The target is the damage-inducible protein DinB from a Flavobacteriales bacterium, possibly a single domain of it, and the binder is a helical minibinder of 90 residues.

Target sequence: MNYLRQFQYNEEIIGRYIDVLNDHPESPEMVKSQISHLLNALDMWVNRIEGSQSNTDVWQVHKPAQLHDLNQKCHNAIFHLLEIGNLRKLHTYENSKGETYRNTLDEVLTHLIIHSAHHRAQISMAWSEVEITPPVCDFIFWARDKNR

Starting binder sequence: SQDEADDAMKEEMQEEFQELYDELMEQIEKGEISLQKLKTIYEAIIGALFEMLAAADSDHLMKVVAPLIIMVSNQAVSLYRRYVEVKKAQ

Here is the predicted structure of the unmutated complex.
């Protein structure tokens, strides 16, 4: 999997979701919390890999004006990990209960791509219920052209 | 080899999901499917893929299951988007 390309796409698409949220303050509360959750999960996993402590709860809801800066910050940290990291290195971390787990960087990056794609589908379903048009999200066709 | 078998399985499932996507898109264009039905189909497929994820080793996960989850999730967004567009045009 080409992680650099996947996370460049992820940053762009989340940015489009943030733009739709800003254009539609009437969006369901679930959309607001889910967009914040996408960014919080990125931040939490970057901190776990780097061995630093996150100050953000995974369900913390951010003010709309903060979302673009958070998206850029989270993805810049991921691009740094891609530059210096070892995909096969095991990283040890603790969950909120103090339980210890181990994952490779590769597994974490794949999880984040899956997590983002699935939550974008959930957000888009919630917008569709109230007839707000979801952003364009045709990564598979675009990625096939770029990877040839 | 195992890599060739994994590629073949991924490609076969991608073709099946593309066929389903094309059929659902046609139903949306004709006004013949509800949003709830689209949600139900997505949840059934994504649930089965997450069950495969739980059974996969790391290489199988990355080569087969993860690409399929990403594809199906993005297809769902495209279907939801088109549903809204068609509904607004009515």
């Amino acid at each position: 999997m080409n992680y650099l390309r996947q996370f460049q796409y992820n940053e762009e698409i989340i940015g489009r979701y943030i733009d739709v949220l800003n254009d539609h303050p009437e969006s369901p509360e679930m959309v607001k919390s889910q967009i914040s959750h996408l960014l919080n999960a990125l931040d939490m996993w970057v901190n776990r890999i780097e061995g630093s402590q996150s100050n953000t709860d995974v369900w913390q809801v951010h003010k709309p004006a903060q979302l673009h800066d958070l998206n850029q910050k989270c993805h810049n940290a991921i691009f740094h990990l891609l530059e210096i990291g070892n995909l096969r290195k095991l990283h040890t971390y603790e969950n909120s209960k103090g339980e210890t787990y181990r994952n490779t960087l590769d597994e974490v990056l794949t999880h984040l791509i899956i997590h983002s794609a699935h939550h974008r589908a959930q957000i888009s379903m919630a917008w569709s219920e109230v007839e707000i048009t979801p952003p364009v999200c045709d990564f598979i066709f675009w990625a096939r052209d770029k990877n040839r | 080899s195992q890599d060739e078998a994994d590629d073949a399985m991924k490609e076969e499932m991608q073709e099946e999901f593309q066929e389903l996507y094309d059929e659902l898109m046609e139903q949306i264009e004709k006004g013949e499917i509800s949003l709830q039905k689209l949600k139900t189909i997505y949840e059934a497929i994504i649930g089965a893929l997450f069950e495969m994820l739980a059974a996969a080793d790391s290489d199988h996960l990355m080569k087969v299951v993860a690409p399929l989850i990403i594809m199906v999730s993005n297809q769902a967004v495209s279907l939801y988007r088109r549903y809204v567009e068609v509904k607004k045009a009515q």

The site follows a target helix bearing Ile113, Ile114, Ala117, His118, Ala121, Ser124, Met125 and Ser128, then a loop from Glu131 to Asp138. The binder faces it with its second and third helices, and every mutation is made in the binder. All structures and binding outcomes here are computed, not measured.

If lysine 63 to glutamate is adopted, is it worth keeping for binding?

Prediction: No, binding declines. Neither side chain at this third-helix position makes steady contact with the target, yet binder Tyr42 loses its hydrogen bond to target His118 and its packing against His118 and Ala121. The charge reversal may act indirectly, by a route the contacts do not reveal.

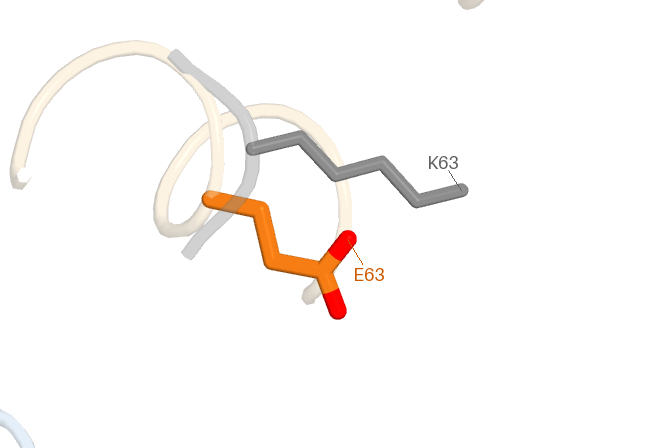
Lysine 63 to glutamate, with the old side chain gray and the new one orange; target residues, blue in close-ups, are too distant to appear here. These views use one predicted model apiece and draw its polar contacts as dashes; the text counts only contacts that most of the models share.

With leucine 35 changed to tyrosine, does the binder hold the target more firmly?

Prediction: No, far less firmly. Leu35, in the second helix, rests against target Met125, Ser128 and Glu129. The candidate has no reliable bound arrangement, so its contacts cannot be read, but a long, rigid ring plausibly fits badly where leucine sits.

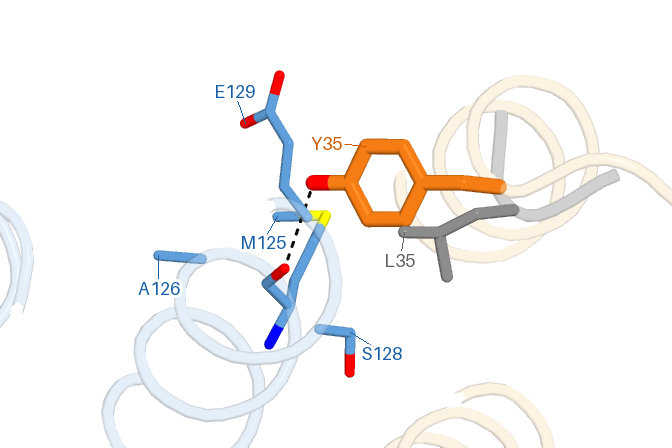
Leucine 35 to tyrosine, beside target Met125, Ser128 and Glu129.

Gain, loss or no change from valine 77 to leucine?

Prediction: A large loss. Val77, in the third helix, nestles among target Ala121, Ser124 and Cys137, between helix and loop. With leucine the binder cannot be placed with confidence. Both residues are hydrophobic, which points to size or shape as the trouble.

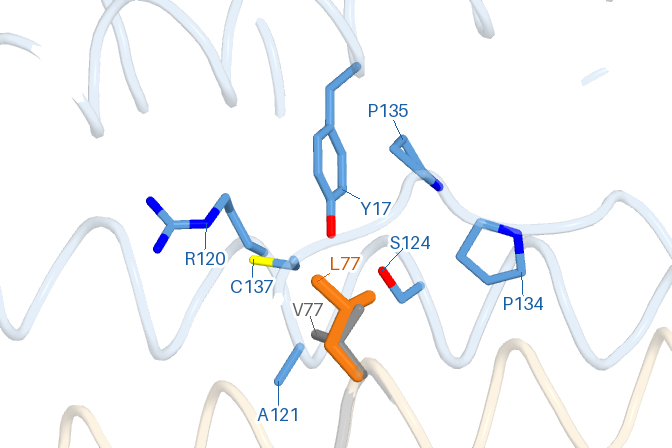
Valine 77 to leucine, overlaid on the earlier pose near target Ala121, Ser124 and Cys137.

Are methionine 71 to threonine and arginine 81 to tyrosine worth adopting together?

Prediction: No, binding declines sharply, and no dependable pose emerges. Both sit in the third helix. Met71 has no lasting target contact, whereas Arg81 lies along target Thr133, Pro134 and Val136 and hydrogen-bonds to the Pro134 backbone. Disturbing that loop contact is a plausible cause, though the pair does not separate the two effects.

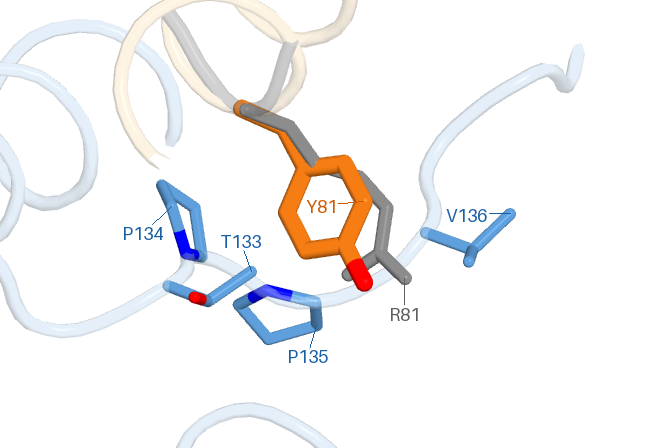
Arginine 81 to tyrosine, overlaid on the earlier pose beside target Thr133 through Val136.

Does phenylalanine 50 to asparagine give a firmer hold?

Prediction: No, a weaker one. The Phe50 ring, on the second helix, covers target Ile114 and His118, while asparagine only grazes His118. Binder Tyr42 also loses its contacts with His118 and Ala121. A small polar amide seems a poor substitute for a broad hydrophobic face.

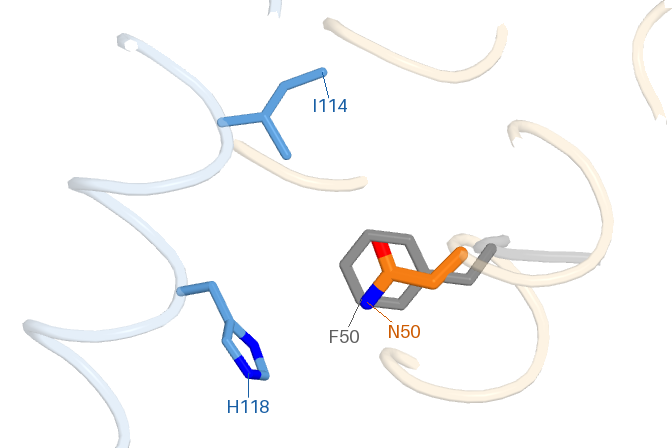
Phenylalanine 50 to asparagine, with target Ile114 and His118.

Gain, loss or no change from methionine 62 to alanine with valine 77 to isoleucine?

Prediction: A large loss, with the bound pose left uncertain. In the running best, third-helix Met62 only brushes target Glu107 and Thr110, while Val77 is seated against Ala121, Ser124 and Cys137. Isoleucine, like leucine, adds a carbon, so crowding at 77 would fit both results, although the alanine may contribute.

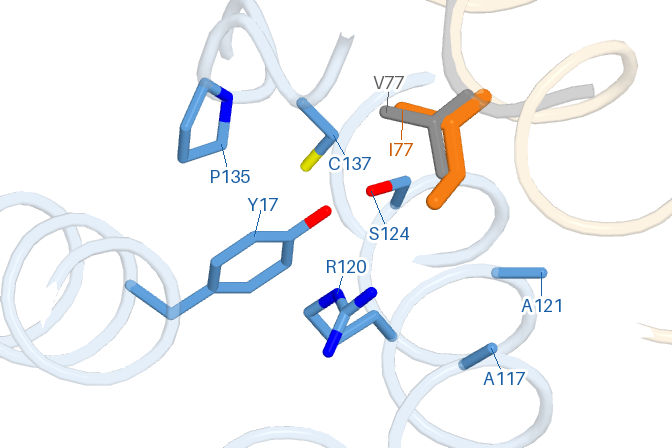
Valine 77 to isoleucine, among target residues including Ala121, Ser124 and Cys137.

If methionine 71 to glutamine is adopted, does binding benefit?

Prediction: Yes, binding improves, and this candidate becomes the running best. Neither residue steadily touches the target, so contacts do not explain the gain. Glutamine is polar and comfortable in helices, which may suit this spot.

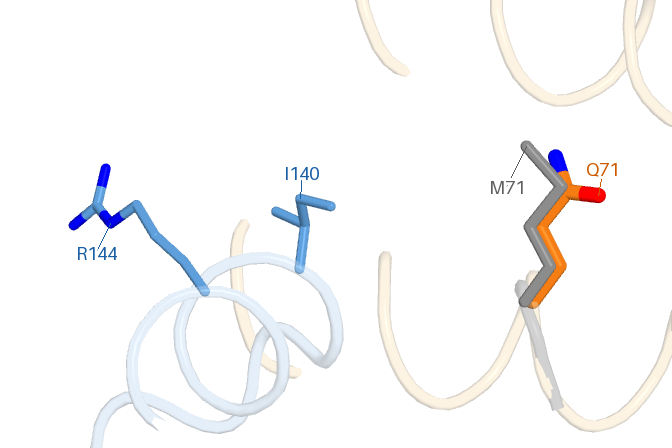
Methionine 71 to glutamine, with target Ile140 and Arg144.

With tyrosine 80 to phenylalanine and arginine 81 to glycine, is the target held more firmly?

Prediction: No, much less firmly. In the running best, third-helix Tyr80 leans on target Ser124 and Met125 and makes a backbone hydrogen bond to Ser128; phenylalanine keeps only the Met125 contact. Glycine gives up arginine's hydrogen bond to target Pro134 and scarcely reaches the loop, and it may also loosen the helix.

Elsewhere, binder Leu35 parts from target Met125, and binder Tyr42 from target His118. A new salt bridge from binder Lys39 to target Glu129 and a hydrogen bond from binder Asn74 to target Arg120 do not compensate. Neither mutation can be blamed alone.

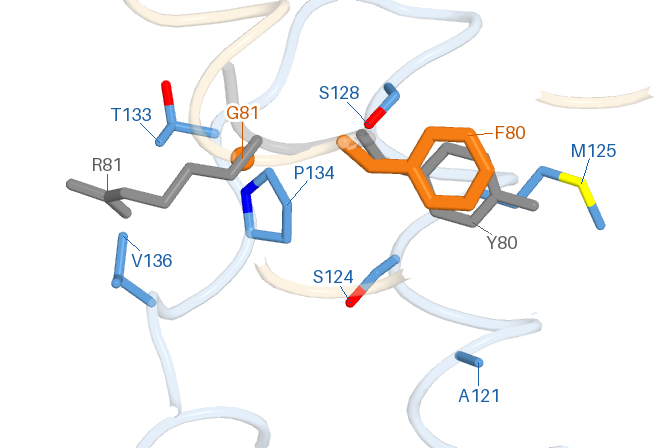
Tyrosine 80 to phenylalanine and arginine 81 to glycine, with target Ser124, Met125, Ser128, Thr133 and Pro134.

Gain, loss or no change from methionine 62 to histidine with tyrosine 80 to lysine?

Prediction: A large loss, leaving no trustworthy pose. Met62 packs against target Glu107 and Thr110 in the running best, and Tyr80 against Ser124 and Met125. A flexible, charged lysine probably covers Met125 less well than a ring, but the histidine may share responsibility.

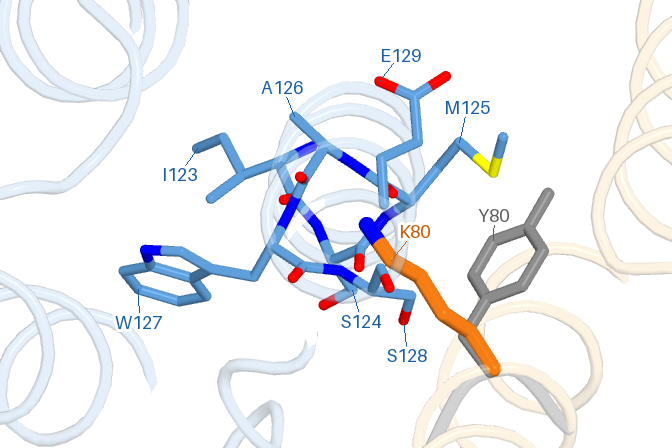
Tyrosine 80 to lysine, overlaid on the earlier pose near target Ser124, Met125 and Ser128.

Is isoleucine 70 to leucine worth keeping?

Prediction: No, binding declines. Ile70, in the third helix, meets target Ile113. Leucine retains that contact and adds Trp142, while binder Arg81 and Val84 pick up target Pro135 and Pro134, respectively. The contacts leave the decline unexplained: touching more of the target need not mean fitting better.

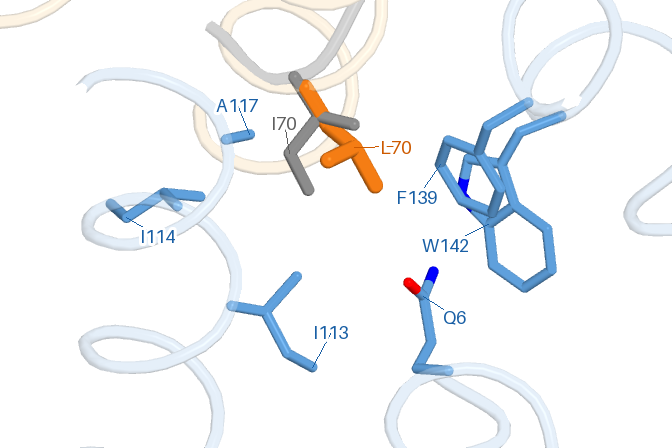
Isoleucine 70 to leucine, near target Ile113, Ile114 and Trp142.

Do alanine 44 to glutamine and isoleucine 45 to tyrosine together make the hold firmer?

Prediction: Yes, firmer, and both join Gln71 in the running best. These second-helix positions have no steady target contact before or after. Any benefit may come through the binder's own surface or fold, and it cannot be assigned to either mutation individually.

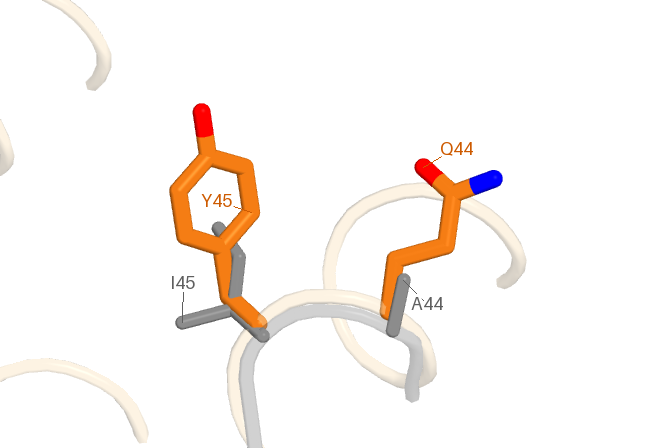
Alanine 44 to glutamine and isoleucine 45 to tyrosine, with no target residue near enough to draw.

Gain, loss or no change from serine 73 to asparagine?

Prediction: Essentially no change, so serine stays. Ser73, in the third helix, touches target Ala117, and asparagine extends to His118 and Ala121 as well. Meanwhile binder Tyr42 and Ile46 stop packing against His118, and binder Ile69 leaves target Ile114. The gains and losses appear to cancel.

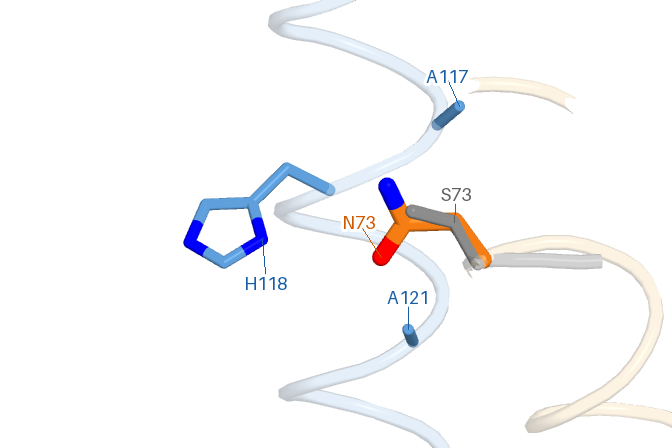
Serine 73 to asparagine, facing target Ala117, His118 and Ala121.

If lysine 88 to glutamate is adopted, is it worth retaining?

Prediction: No, binding declines. Lys88, at the end of the third helix, lies against target Glu131 and hydrogen-bonds to its backbone and to Thr133. Glutamate makes only glancing contact with either. Its side chain cannot donate those bonds and may be repelled by Glu131, which apparently outweighs the disappearance of a like-charge pairing between binder Asp59 and target Glu107.

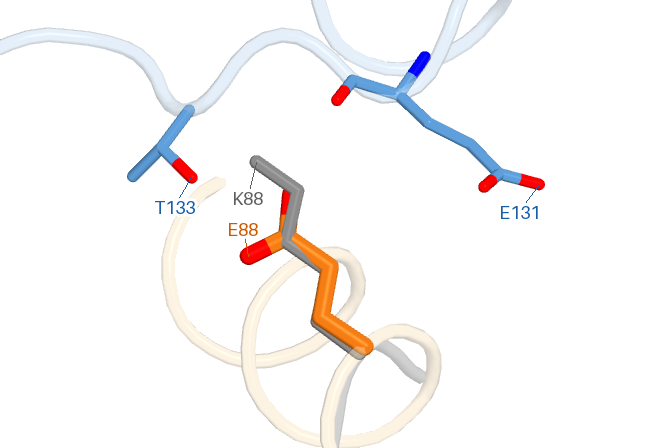
Lysine 88 to glutamate, beside target Glu131 and Thr133.

With asparagine 74 changed to tryptophan, does the binder grip more firmly?

Prediction: No, far less firmly. Asn74, in the third helix, lightly touches target Tyr9, Ala117, Arg120, Cys137 and Asp138. Tryptophan presses against Cys137, Phe139 and Ile140, but the pose shifts: binder Leu35 loses target Met125, and binder Lys88 loses target Glu131. The bulky ring seems to win local packing at the expense of the wider fit.

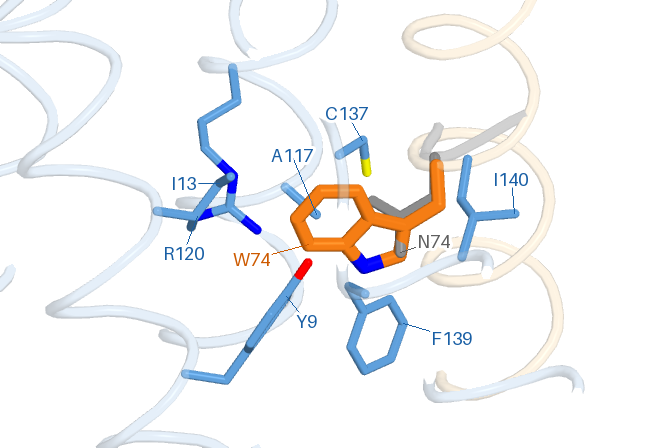
Asparagine 74 to tryptophan, near target Tyr9, Arg120, Cys137, Phe139 and Ile140.

Gain, loss or no change from arginine 81 to threonine?

Prediction: About the same binding, and arginine stays. Threonine gives up packing with target Thr133 and Val136, but rests on Pro134 and hydrogen-bonds to the backbones of Pro134 and Pro135. Binder Val84 also reaches Pro134. This suggests that a well-placed hydrogen-bond donor matters more here than positive charge.

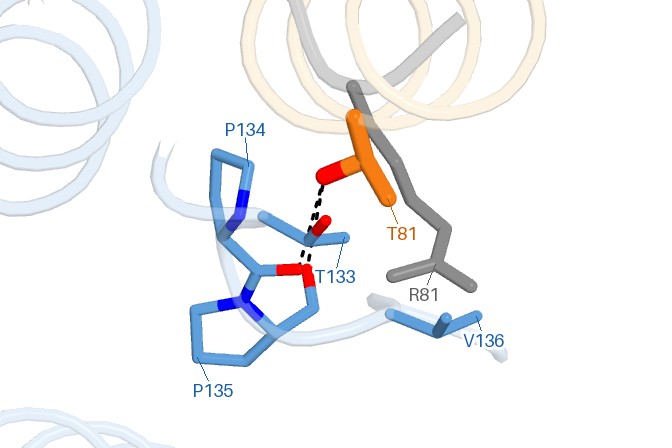
Arginine 81 to threonine, along target Thr133, Pro134, Pro135 and Val136.

Is lysine 37 to glutamine worth adopting?

Prediction: Yes, binding improves, and Gln37 enters the running best. This second-helix position makes no persistent target contact with either side chain. The mutation removes a positive charge, but the contacts offer no reason why that helps.

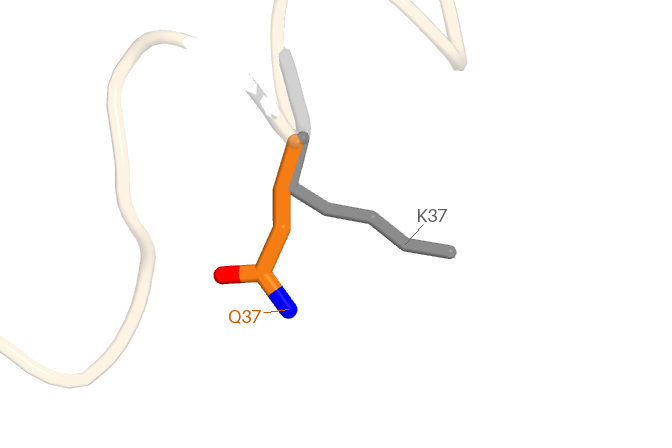
Lysine 37 to glutamine, with no target residue close enough to show.

Do tyrosine 42 to arginine and isoleucine 46 to leucine tighten the hold?

Prediction: No, they weaken it greatly. In the second helix, Tyr42 hydrogen-bonds to target His118 and packs against His118 and Ala121, while Ile46 also rests on His118. Arginine bonds to the histidine's side chain and backbone and keeps Ala121, but no longer packs against the histidine, which leucine hardly reaches.

New links from binder Asn74 to target Arg120 and from binder Lys87 to target Glu131 do not rescue the candidate. Polar contacts seem unable to replace the packing of this pair, though each mutation's share is unknown.

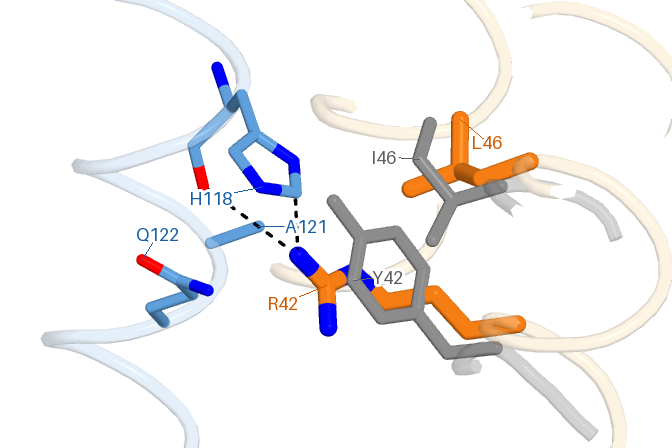
Tyrosine 42 to arginine and isoleucine 46 to leucine, with target His118, Ala121 and Gln122.

Gain, loss or no change from tyrosine 42 to phenylalanine?

Prediction: A loss. Phenylalanine preserves the packing against target His118 and Ala121 but lacks the hydroxyl that bonds to His118. Since that group is the only chemical difference, its hydrogen bond probably contributes.

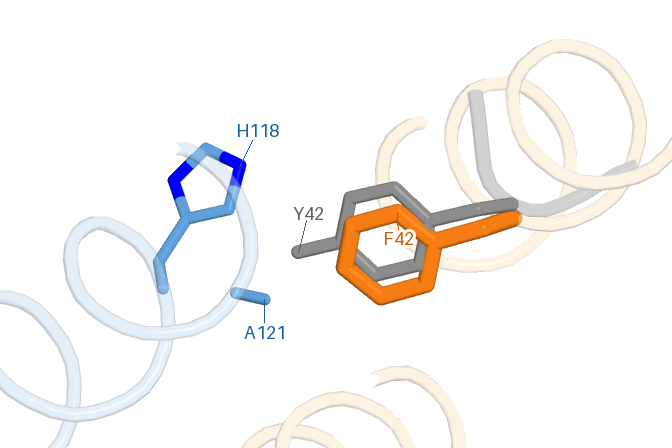
Tyrosine 42 to phenylalanine, against target His118 and Ala121.

The best design overall carries lysine 37 to glutamine, alanine 44 to glutamine, isoleucine 45 to tyrosine and methionine 71 to glutamine. It is predicted to bind far better than the start, with a confidently modelled interface.

Final binder sequence: SQDEADDAMKEEMQEEFQELYDELMEQIEKGEISLQQLKTIYEQYIGALFEMLAAADSDHLMKVVAPLIIQVSNQAVSLYRRYVEVKKAQ

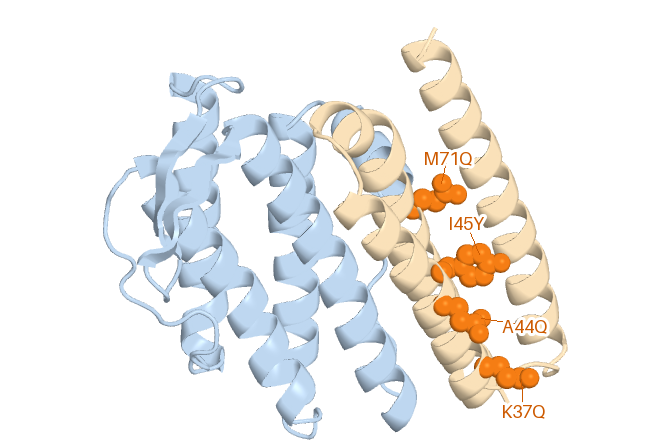
The final complex, with the target pale blue, the binder pale orange and the side chains that differ from the start as orange spheres.

Against this target, the predictions favor hydrophobic cover along the helix, supported by well-placed hydrogen bonds. Around target His118, that means binder Tyr42 with its hydroxyl, aliphatic Ile46 and aromatic Phe50. Nonpolar binder Ala66, Ile69 and Ile70 meet target Ile113 and Ile114, and a compact valine at 77 fits between helix and loop. Binder Leu35, Lys39 and the ring of Tyr80 surround target Met125. In the final model, binder Ser58 also bonds to target Glu107, and binder Met62 rests on target Asp106 and Thr110.

Along the target loop, the predictions favor donors that reach the backbone, arginine or threonine at binder position 81 and lysine at 88, with Val84 packed between them. They disfavor the larger side chains tried at 35, 74 and 77, a small polar residue at 50, leucine at 70 and glutamate at 63 or 88. Every predicted improvement comes from positions without steady target contact, so the favored approach is to preserve the contact face and explore the residues around it.